# Tuning a nanobody against the chaperone IbpA

The target is IbpA, an HSP20 family molecular chaperone from Candidatus Competibacteraceae. The site is a patch of β-strands and adjoining loops, which the starting nanobody meets mainly through its third binding loop, CDR3. Every structure and binding effect described here is computed, and nothing has been measured.

Target sequence: MGKNMWVDAGGAGFGPANFAEGAIKPQVDIINADGALIVQVELPGVSEQDIRLSVHQGVLTVAGDKHPHNREEWKREYYVAERAFGAFRRSINLPAGLDEDNAEADFADGVLTVRFPRIGIETLPGKPIPIRPR

Starting nanobody: QVQLVESGGGSVQAGGSLRLSCAASGSTSNIEIMGWYRQAPGKQRELVAAIAGGRILKYADFVKGRFTISRDNAKNTVYLQMNSLKPEDTAVYYCKAEKLLGSRVPLFREYWGQGTQVTVSS

Structure prediction before any mutation:
Amino acid sequence: MGKNMWVDAGGAGFGPANFAEGAIKPQVDIINADGALIVQVELPGVSEQDIRLSVHQGVLTVAGDKHPHNREEWKREYYVAERAFGAFRRSINLPAGLDEDNAEADFADGVLTVRFPRIGIETLPGKPIPIRPR
Amino acid sequence: QVQLVESGGGSVQAGGSLRLSCAASGSTSNIEIMGWYRQAPGKQRELVAAIAGGRILKYADFVKGRFTISRDNAKNTVYLQMNSLKPEDTAVYYCKAEKLLGSRVPLFREYWGQGTQVTVSS
């Protein structure tokens, strides 16, 4: 919202006009660790309050908007403008056997981490065995 | 662990009205957002209206004041009053509930109903 204050949407300076939002495709790792599935999503320069997270039937959706953080961005003249801004949405298919009701999410250093505990499926029959002998 | 059951769909002539209901049951604590979506044949599912607690979050542009969303928190039920119905409103209407999980970054667990058919004849 507040970054629509570009001078005529980027009519000033060098580089792409108005610095229009492009599609942003966050990079993702999916990790099996400590009896959980961990999804890590790179969102550099995104504010936590601009992230929308939801899970439905094994699909994690990460959506939101990446804004320029300087409200006076419209005053700048760019020699090079390669940073991407705008909406992002990534849907991530998850394997079966996750406890979606007890998922946890944290955001630090531009990385979103979502942890899904596994529903207690033992790796060996008859006796509990540590899920992560790693 | 939330079940959503829609009702109130049916057939009506253009200009008519219908009132949809969606009752939530099961583990209904922390349902922060409820809403209505619709899907016409061959089209993508689209938002109609959403409400958080008693505060309306959004109406889709095509609603143009014809529909009203409301919620009865004591009954865990959301309603969609649809007036001045048009043939283009013909669709399956789905109820959605978003339950907030207790994590540091808000994470919503989504639940969906089976849908109720609304048919508007010209």

Residues are numbered sequentially along each chain, without an antibody numbering scheme. All changes are in the binder, and each mutant is compared with the running best, initially the starting nanobody.

## The middle of CDR3

The first mutant carries L107N, R109T and Y111R. Binder Leu107 rests on target Leu53, Ser54 and Ala103, Arg109 forms salt bridges with target Glu100 and Asp101, and Tyr111 hydrogen-bonds to that same Asp101. At first look, the trio seems to hurt predicted binding badly. No reliable pose emerges, plausibly because a hydrophobic contact and a charge pairing are removed together.

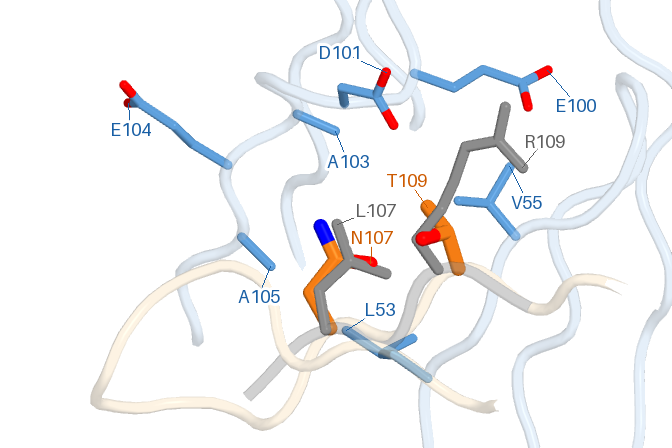
L107N and R109T laid onto the earlier pose near target Leu53, Glu100 and Asp101, with old side chains gray, new ones orange and target residues blue. These views use one predicted model apiece and draw its polar contacts as dashes; the description keeps to bonds found in a majority of the models.

Next come R104A, F108R and E110T. Binder Arg104 pairs with target Asp106. Binder Phe108 and Glu110 make backbone hydrogen bonds along target Leu53 to Val55, like a neighboring β-strand, and Glu110 also touches target Ser54 and His56. The predicted effect on binding, judged against the running best, is a reduction. The placement becomes uncertain, and the loss could stem from the missing charges or from disturbed strand pairing.

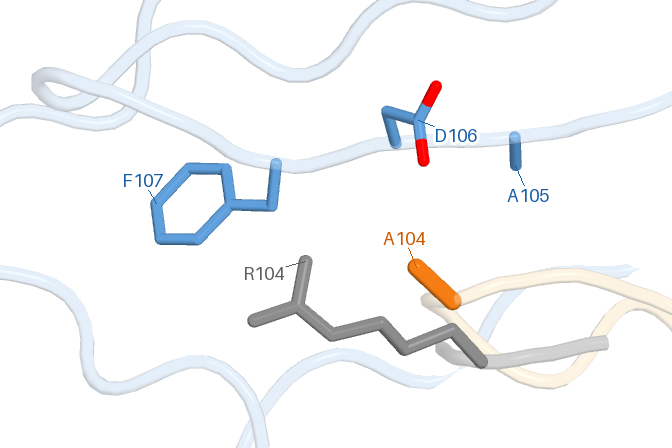
R104A beside target Ala105, Asp106 and Phe107.

L107M, R109Y and E110T replace the binder's leucine on target Leu53, its arginine at the acidic pair and its glutamate on target Ser54. The prediction is that they disfavor complex formation, and the pose is unresolved. Methionine stays hydrophobic, but tyrosine and threonine cannot supply the original charges.

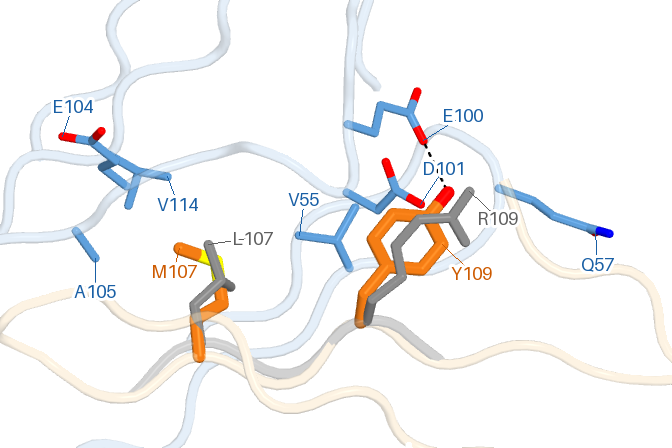
L107M and R109Y near target Val55, Glu100, Asp101 and Val114.

L101I, L107K and Y111G alter binder Leu101 and Tyr111, which both touch target Asp101, along with Leu107 on target Leu53. The affinity forecast points sharply down. Without a trustworthy pose the cause is open, though a charged lysine would suit the leucine's largely nonpolar surroundings poorly.

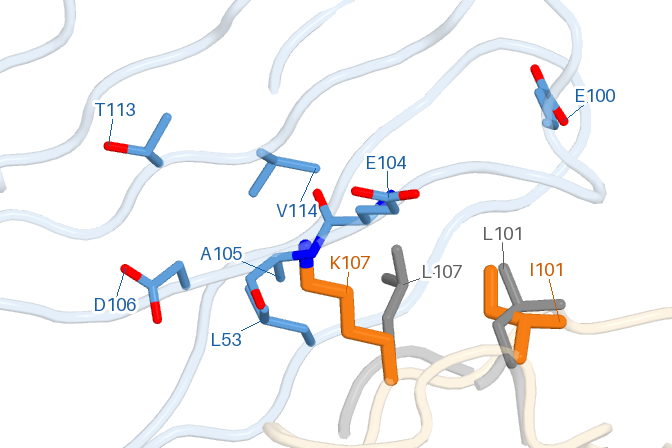
L107K and L101I laid onto the earlier pose near target Leu53, Glu100 and Val114.

L107A, F108V and E110D all shorten binder side chains lying along target Leu53 to His56. In the prediction, they seem to hurt binding severely, leaving no dependable placement. The backbone could still pair in principle, so lost side-chain reach is a reasonable suspect.

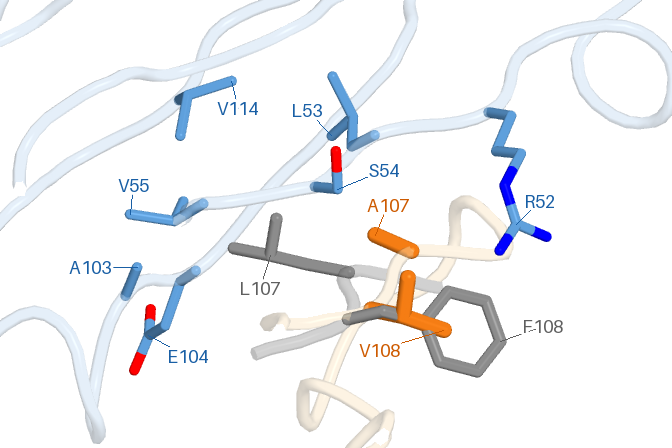
L107A and F108V beside target Arg52, Leu53, Ser54 and Val55.

## The CDR3 tip and its flanks

V105R and F108M change the binder valine nestled among target Glu48, Ala105, Asp106, Phe107 and Leu112, and the phenylalanine on target Ser54. The computed effect on binding is a large reduction, with no convincing pose. Despite the acids nearby, arginine may be too long and polar for the valine's niche.

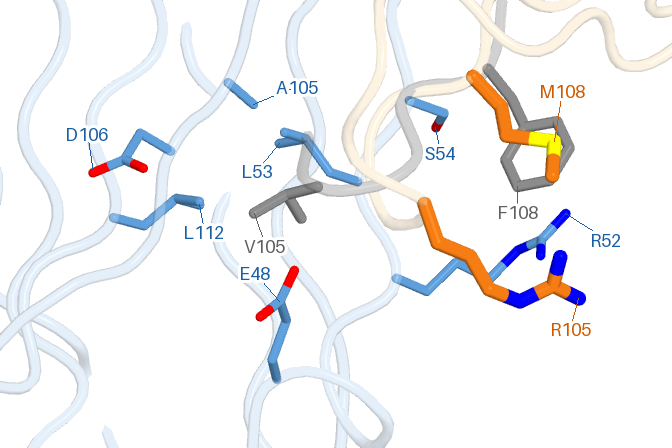
V105R and F108M near target Glu48, Leu53, Ser54 and Leu112.

S103G, V105I and R109S affect binder Ser103, which lies against target Glu104 and Ala105, the nestled valine, and the arginine at target Glu100 and Asp101. The modelling suggests that they strongly disfavor complex formation. The binder cannot be placed with confidence. Isoleucine may crowd the niche, but the missing positive charge could equally be responsible.

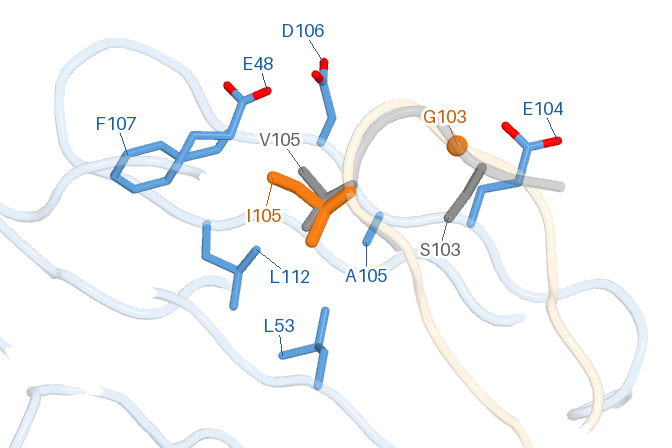
V105I and S103G near target Glu104, Ala105, Phe107 and Leu112.

L101A and F108Y trim the binder leucine on target Asp101 and add a hydroxyl to the ring on target Ser54. Expected affinity goes down. The pose is too uncertain to show which change matters.

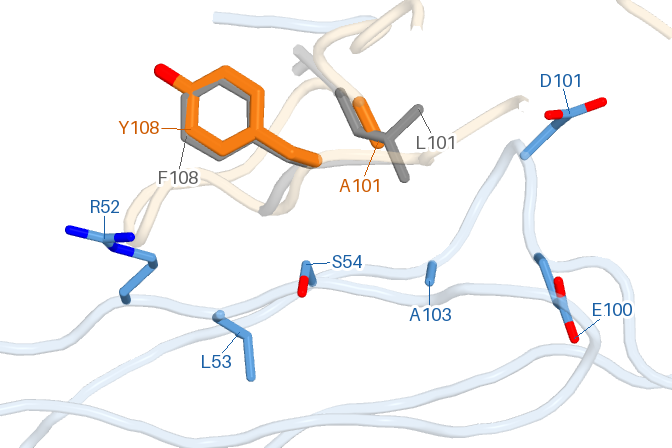
F108Y and L101A near target Arg52, Ser54 and Asp101.

F108L and R109S replace that same binder ring and the arginine paired with target Glu100 and Asp101. The pair seems to hurt modelled binding greatly, and no firm pose appears. Every mutant so far that removes the charge at binder position 109 has lost ground, which suggests that it matters, although it never changes alone.

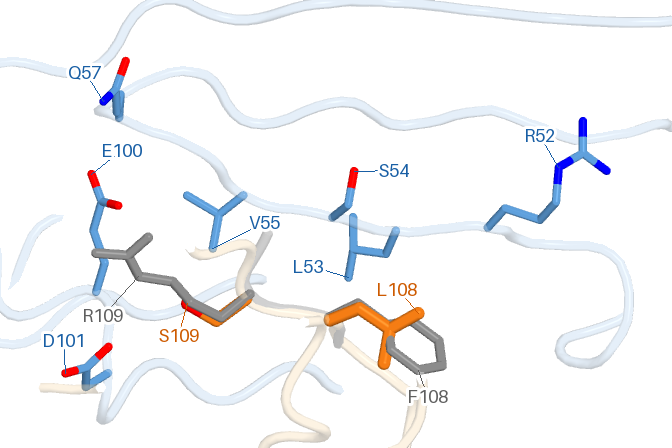
F108L and R109S near target Ser54, Val55, Glu100 and Asp101.

S103Y and E110H put rings in place of the binder serine on target Glu104 and Ala105 and the glutamate on target Ser54 and His56. Against the running best, the predicted effect is a steep reduction. No credible placement results, perhaps because histidine cannot reproduce the glutamate's fit.

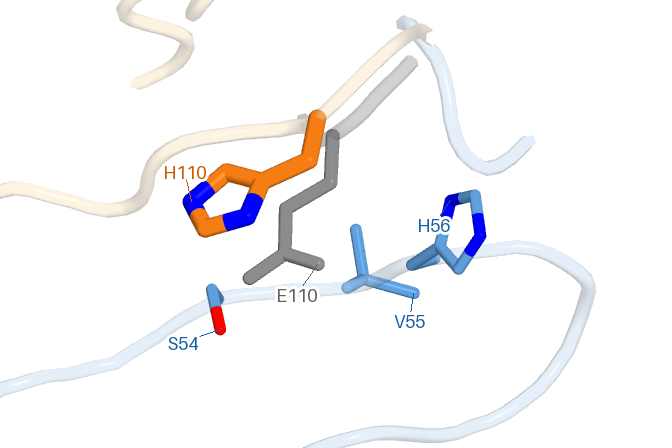
E110H beside target Ser54, Val55 and His56.

E98K, L101F and R104K involve binder Glu98, paired with target Arg52, Leu101 on target Asp101, and Arg104, paired with target Asp106. By the calculation, they heavily disfavor complex formation. The pose is undetermined, but lysine at 98 would plausibly turn an attraction into a repulsion. The starting nanobody remains the running best.

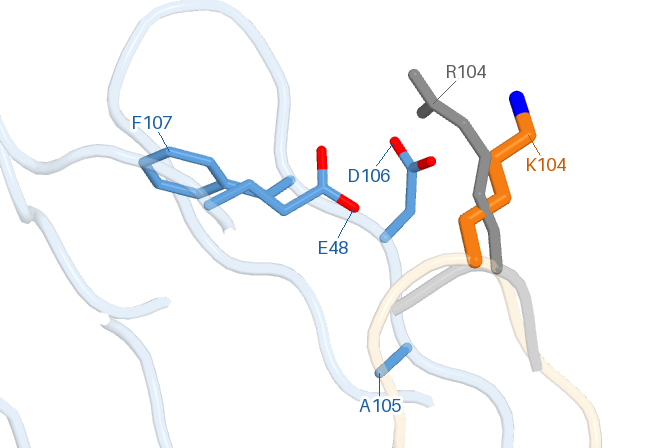
R104K near target Glu48, Asp106 and Phe107.

## Around target Ala105 and Leu53

In I33T, G102Q and R109K, binder Ile33 of CDR1 and Gly102 have no steady target contact beforehand, while Arg109 bridges target Glu100 and Asp101. Predicted affinity goes up, and all three changes enter the running best.

Binder Gln102 now rests on target Ala105 and hydrogen-bonds to its backbone. Lys109 keeps both salt bridges and also reaches target Val55, while Thr33 makes no steady contact. The pose shifts, so that binder Pro106 gains a backbone bond to target Leu53 and Val105 loses one to target Ala105. Adding contacts while preserving the charge probably accounts for the gain.

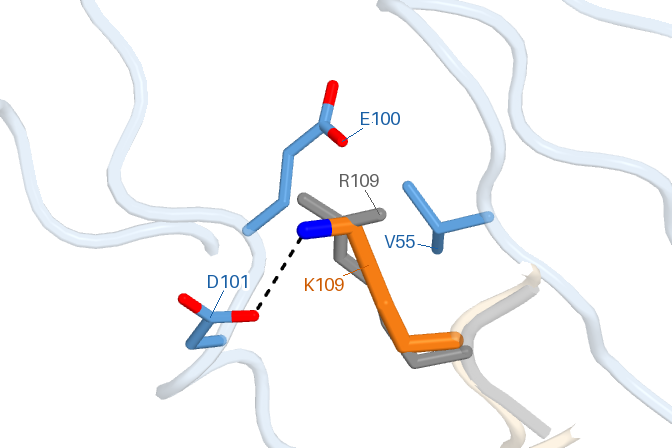
R109K near target Val55, Glu100 and Asp101, with the old binder laid onto the new pose.

P106R, L107F and F108Y follow. Binder Pro106 has its backbone bond to target Leu53, Leu107 touches target Leu53, Ala103 and Glu104, and Phe108 lies on target Arg52 and Ser54. These changes seem to help predicted binding, and the mutant becomes the running best.

Binder Phe107 keeps the leucine's partners and extends to target Ser54, Val55, Leu60, Ala105, Val114 and Phe116. Arg106 and Tyr108 preserve the backbone pairing. Filling a hydrophobic pocket is the likeliest explanation, especially as F108Y also appeared in a losing mutant, but no change is isolated.

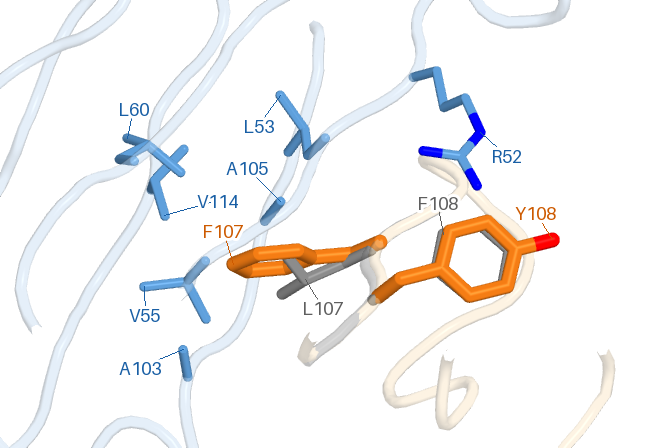
L107F and F108Y among target Arg52, Leu53, Val55, Leu60 and Val114.

## The edges of the interface

T33I and E110Y change binder Thr33, which has no steady contact, and Glu110, which hydrogen-bonds to target Ser54 and lies against target His56. The computed effect on binding, relative to the running best, is a reduction. Binder Ile33 stays clear of the target. Tyr110 keeps the backbone bonds but loses the Ser54 hydrogen bond and the packing on His56, so position 110 is the more probable cause.

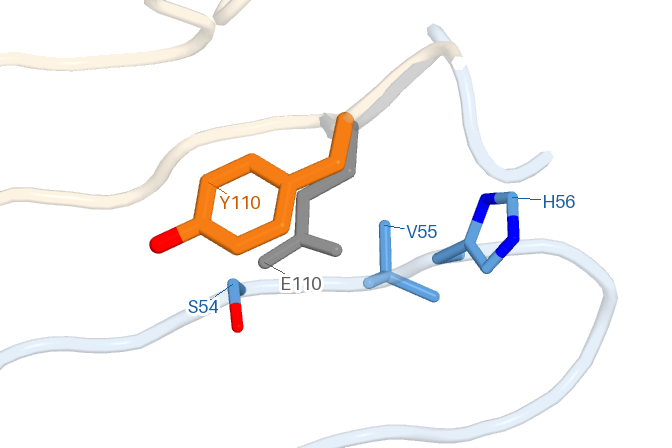
E110Y beside target Ser54, Val55 and His56.

Y108I and Y111F replace the binder tyrosines that lie on target Arg52 and hydrogen-bond to target Asp101, respectively. The prediction is that they leave complex formation about unaffected, and the running best stands. Binder Ile108 retains the backbone pairing and touches target Ser54, while Phe111 has no steady contact. The links from binder Glu98 to target Arg52 and from binder Glu110 to target Ser54 also vanish. These polar contacts may contribute little here, as is common when water competes for them.

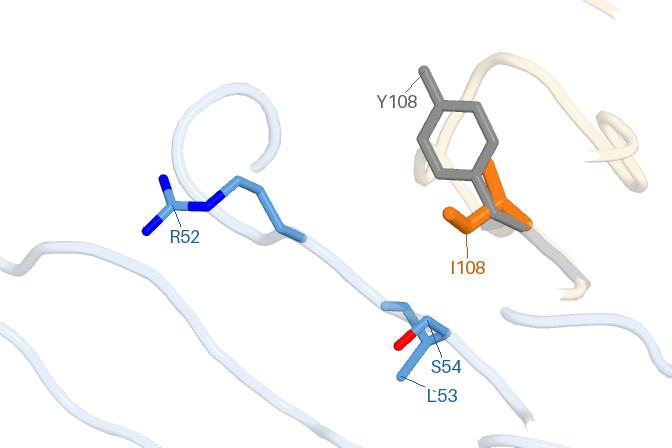
Y108I beside target Arg52, Leu53 and Ser54.

Q102G, Y108F and K109R restore starting residues in place of binder Gln102 on target Ala105, Tyr108 on target Arg52, and Lys109 on target Val55 and the acidic pair. The affinity forecast points down, so the reversions are dropped. Gly102 loses its hold, and Arg109 keeps the salt bridges but no longer packs on target Val55 or Asp101. Since Phe108 gives up no contacts, the loss probably comes from position 102, 109 or both.

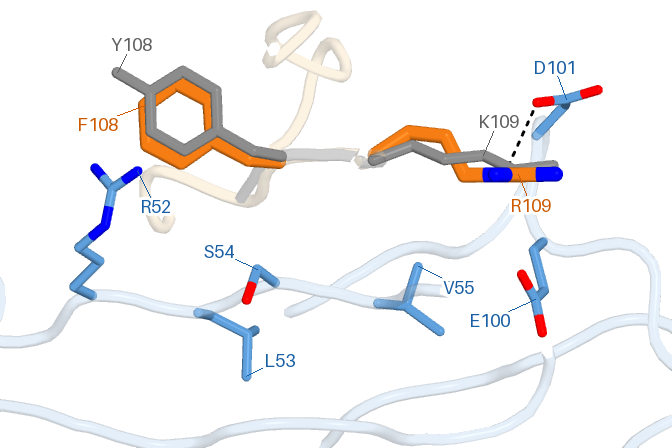
Y108F and K109R near target Arg52, Val55, Glu100 and Asp101.

R106L and Y111R alter binder Arg106, backbone-bonded to target Leu53, and Tyr111, hydrogen-bonded to target Asp101. The pair seems to hurt modelled binding and is not kept. Leu106 preserves the backbone bond, and Arg111 even forms a salt bridge with target Asp101. However, binder Val105 loses target Phe107, and binder Glu110 loses a backbone hydrogen bond with target His56. A subtle reseating of the loop may outweigh the new charge pair.

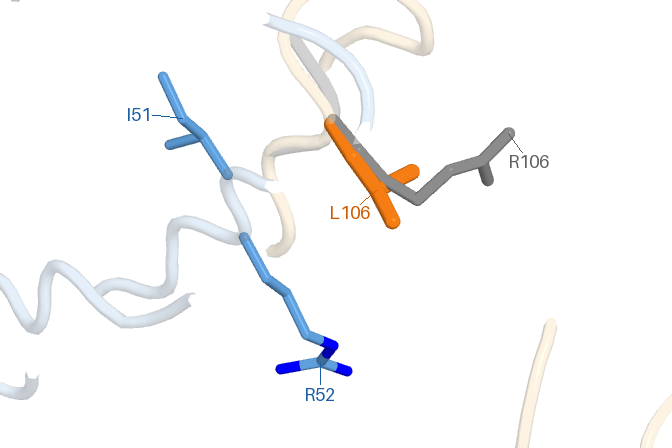
R106L beside target Ile51 and Arg52.

T33I and S103R change binder Thr33 and Ser103, neither of which steadily touches the target in the running best. The predicted effect on binding is an improvement, and both are kept. Ile33 only grazes target Arg52, and Arg103 finds no steady partner, so the contacts do not explain the gain.

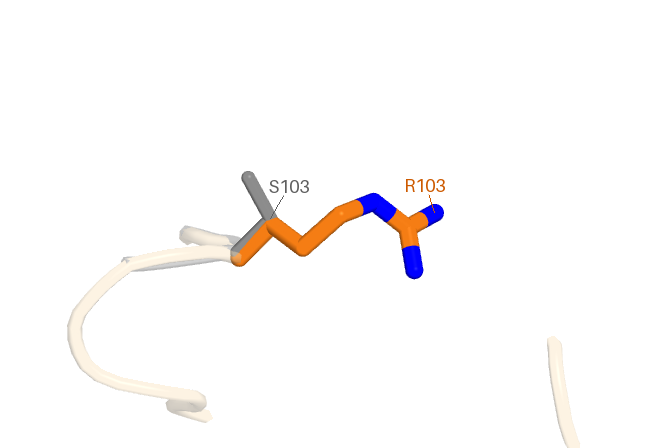
S103R, with no target residue close enough to be drawn.

## The whole interface

This last mutant is the best overall, with a confidently modelled interface and predicted binding far better than the start. It carries G102Q, S103R, P106R, L107F, F108Y and R109K, with position 33 back at isoleucine.

Final nanobody: QVQLVESGGGSVQAGGSLRLSCAASGSTSNIEIMGWYRQAPGKQRELVAAIAGGRILKYADFVKGRFTISRDNAKNTVYLQMNSLKPEDTAVYYCKAEKLLQRRVRFYKEYWGQGTQVTVSS

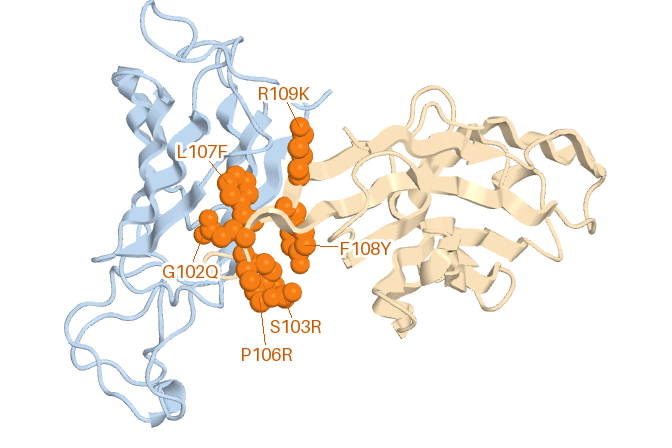
The final complex, with the target pale blue, the binder pale orange and side chains that differ from the start as orange spheres.

The predictions favor a CDR3 whose backbone, at positions 106, 108 and 110, pairs with the target strand from Leu53 to His56. Hydrophobic side chains anchor it: phenylalanine at binder 107 in the pocket lined by target Leu53, Leu60, Val114 and Phe116, and a compact valine at binder 105 near target Ile51 and Leu112. Around these, they favor a positive residue at binder 109, apparently lysine, facing target Glu100 and Asp101, glutamate at 110 against target Ser54 and His56, and glutamine at 102 reaching the backbone of target Ala105.

There appears to be some freedom at binder positions 108 and 111, where isoleucine and phenylalanine are tolerated together. The predictions argue against small or polar residues at 107, larger ones at 105, removing the charge at 109 and replacing Glu110. Because every mutant combines changes, these preferences remain inferences.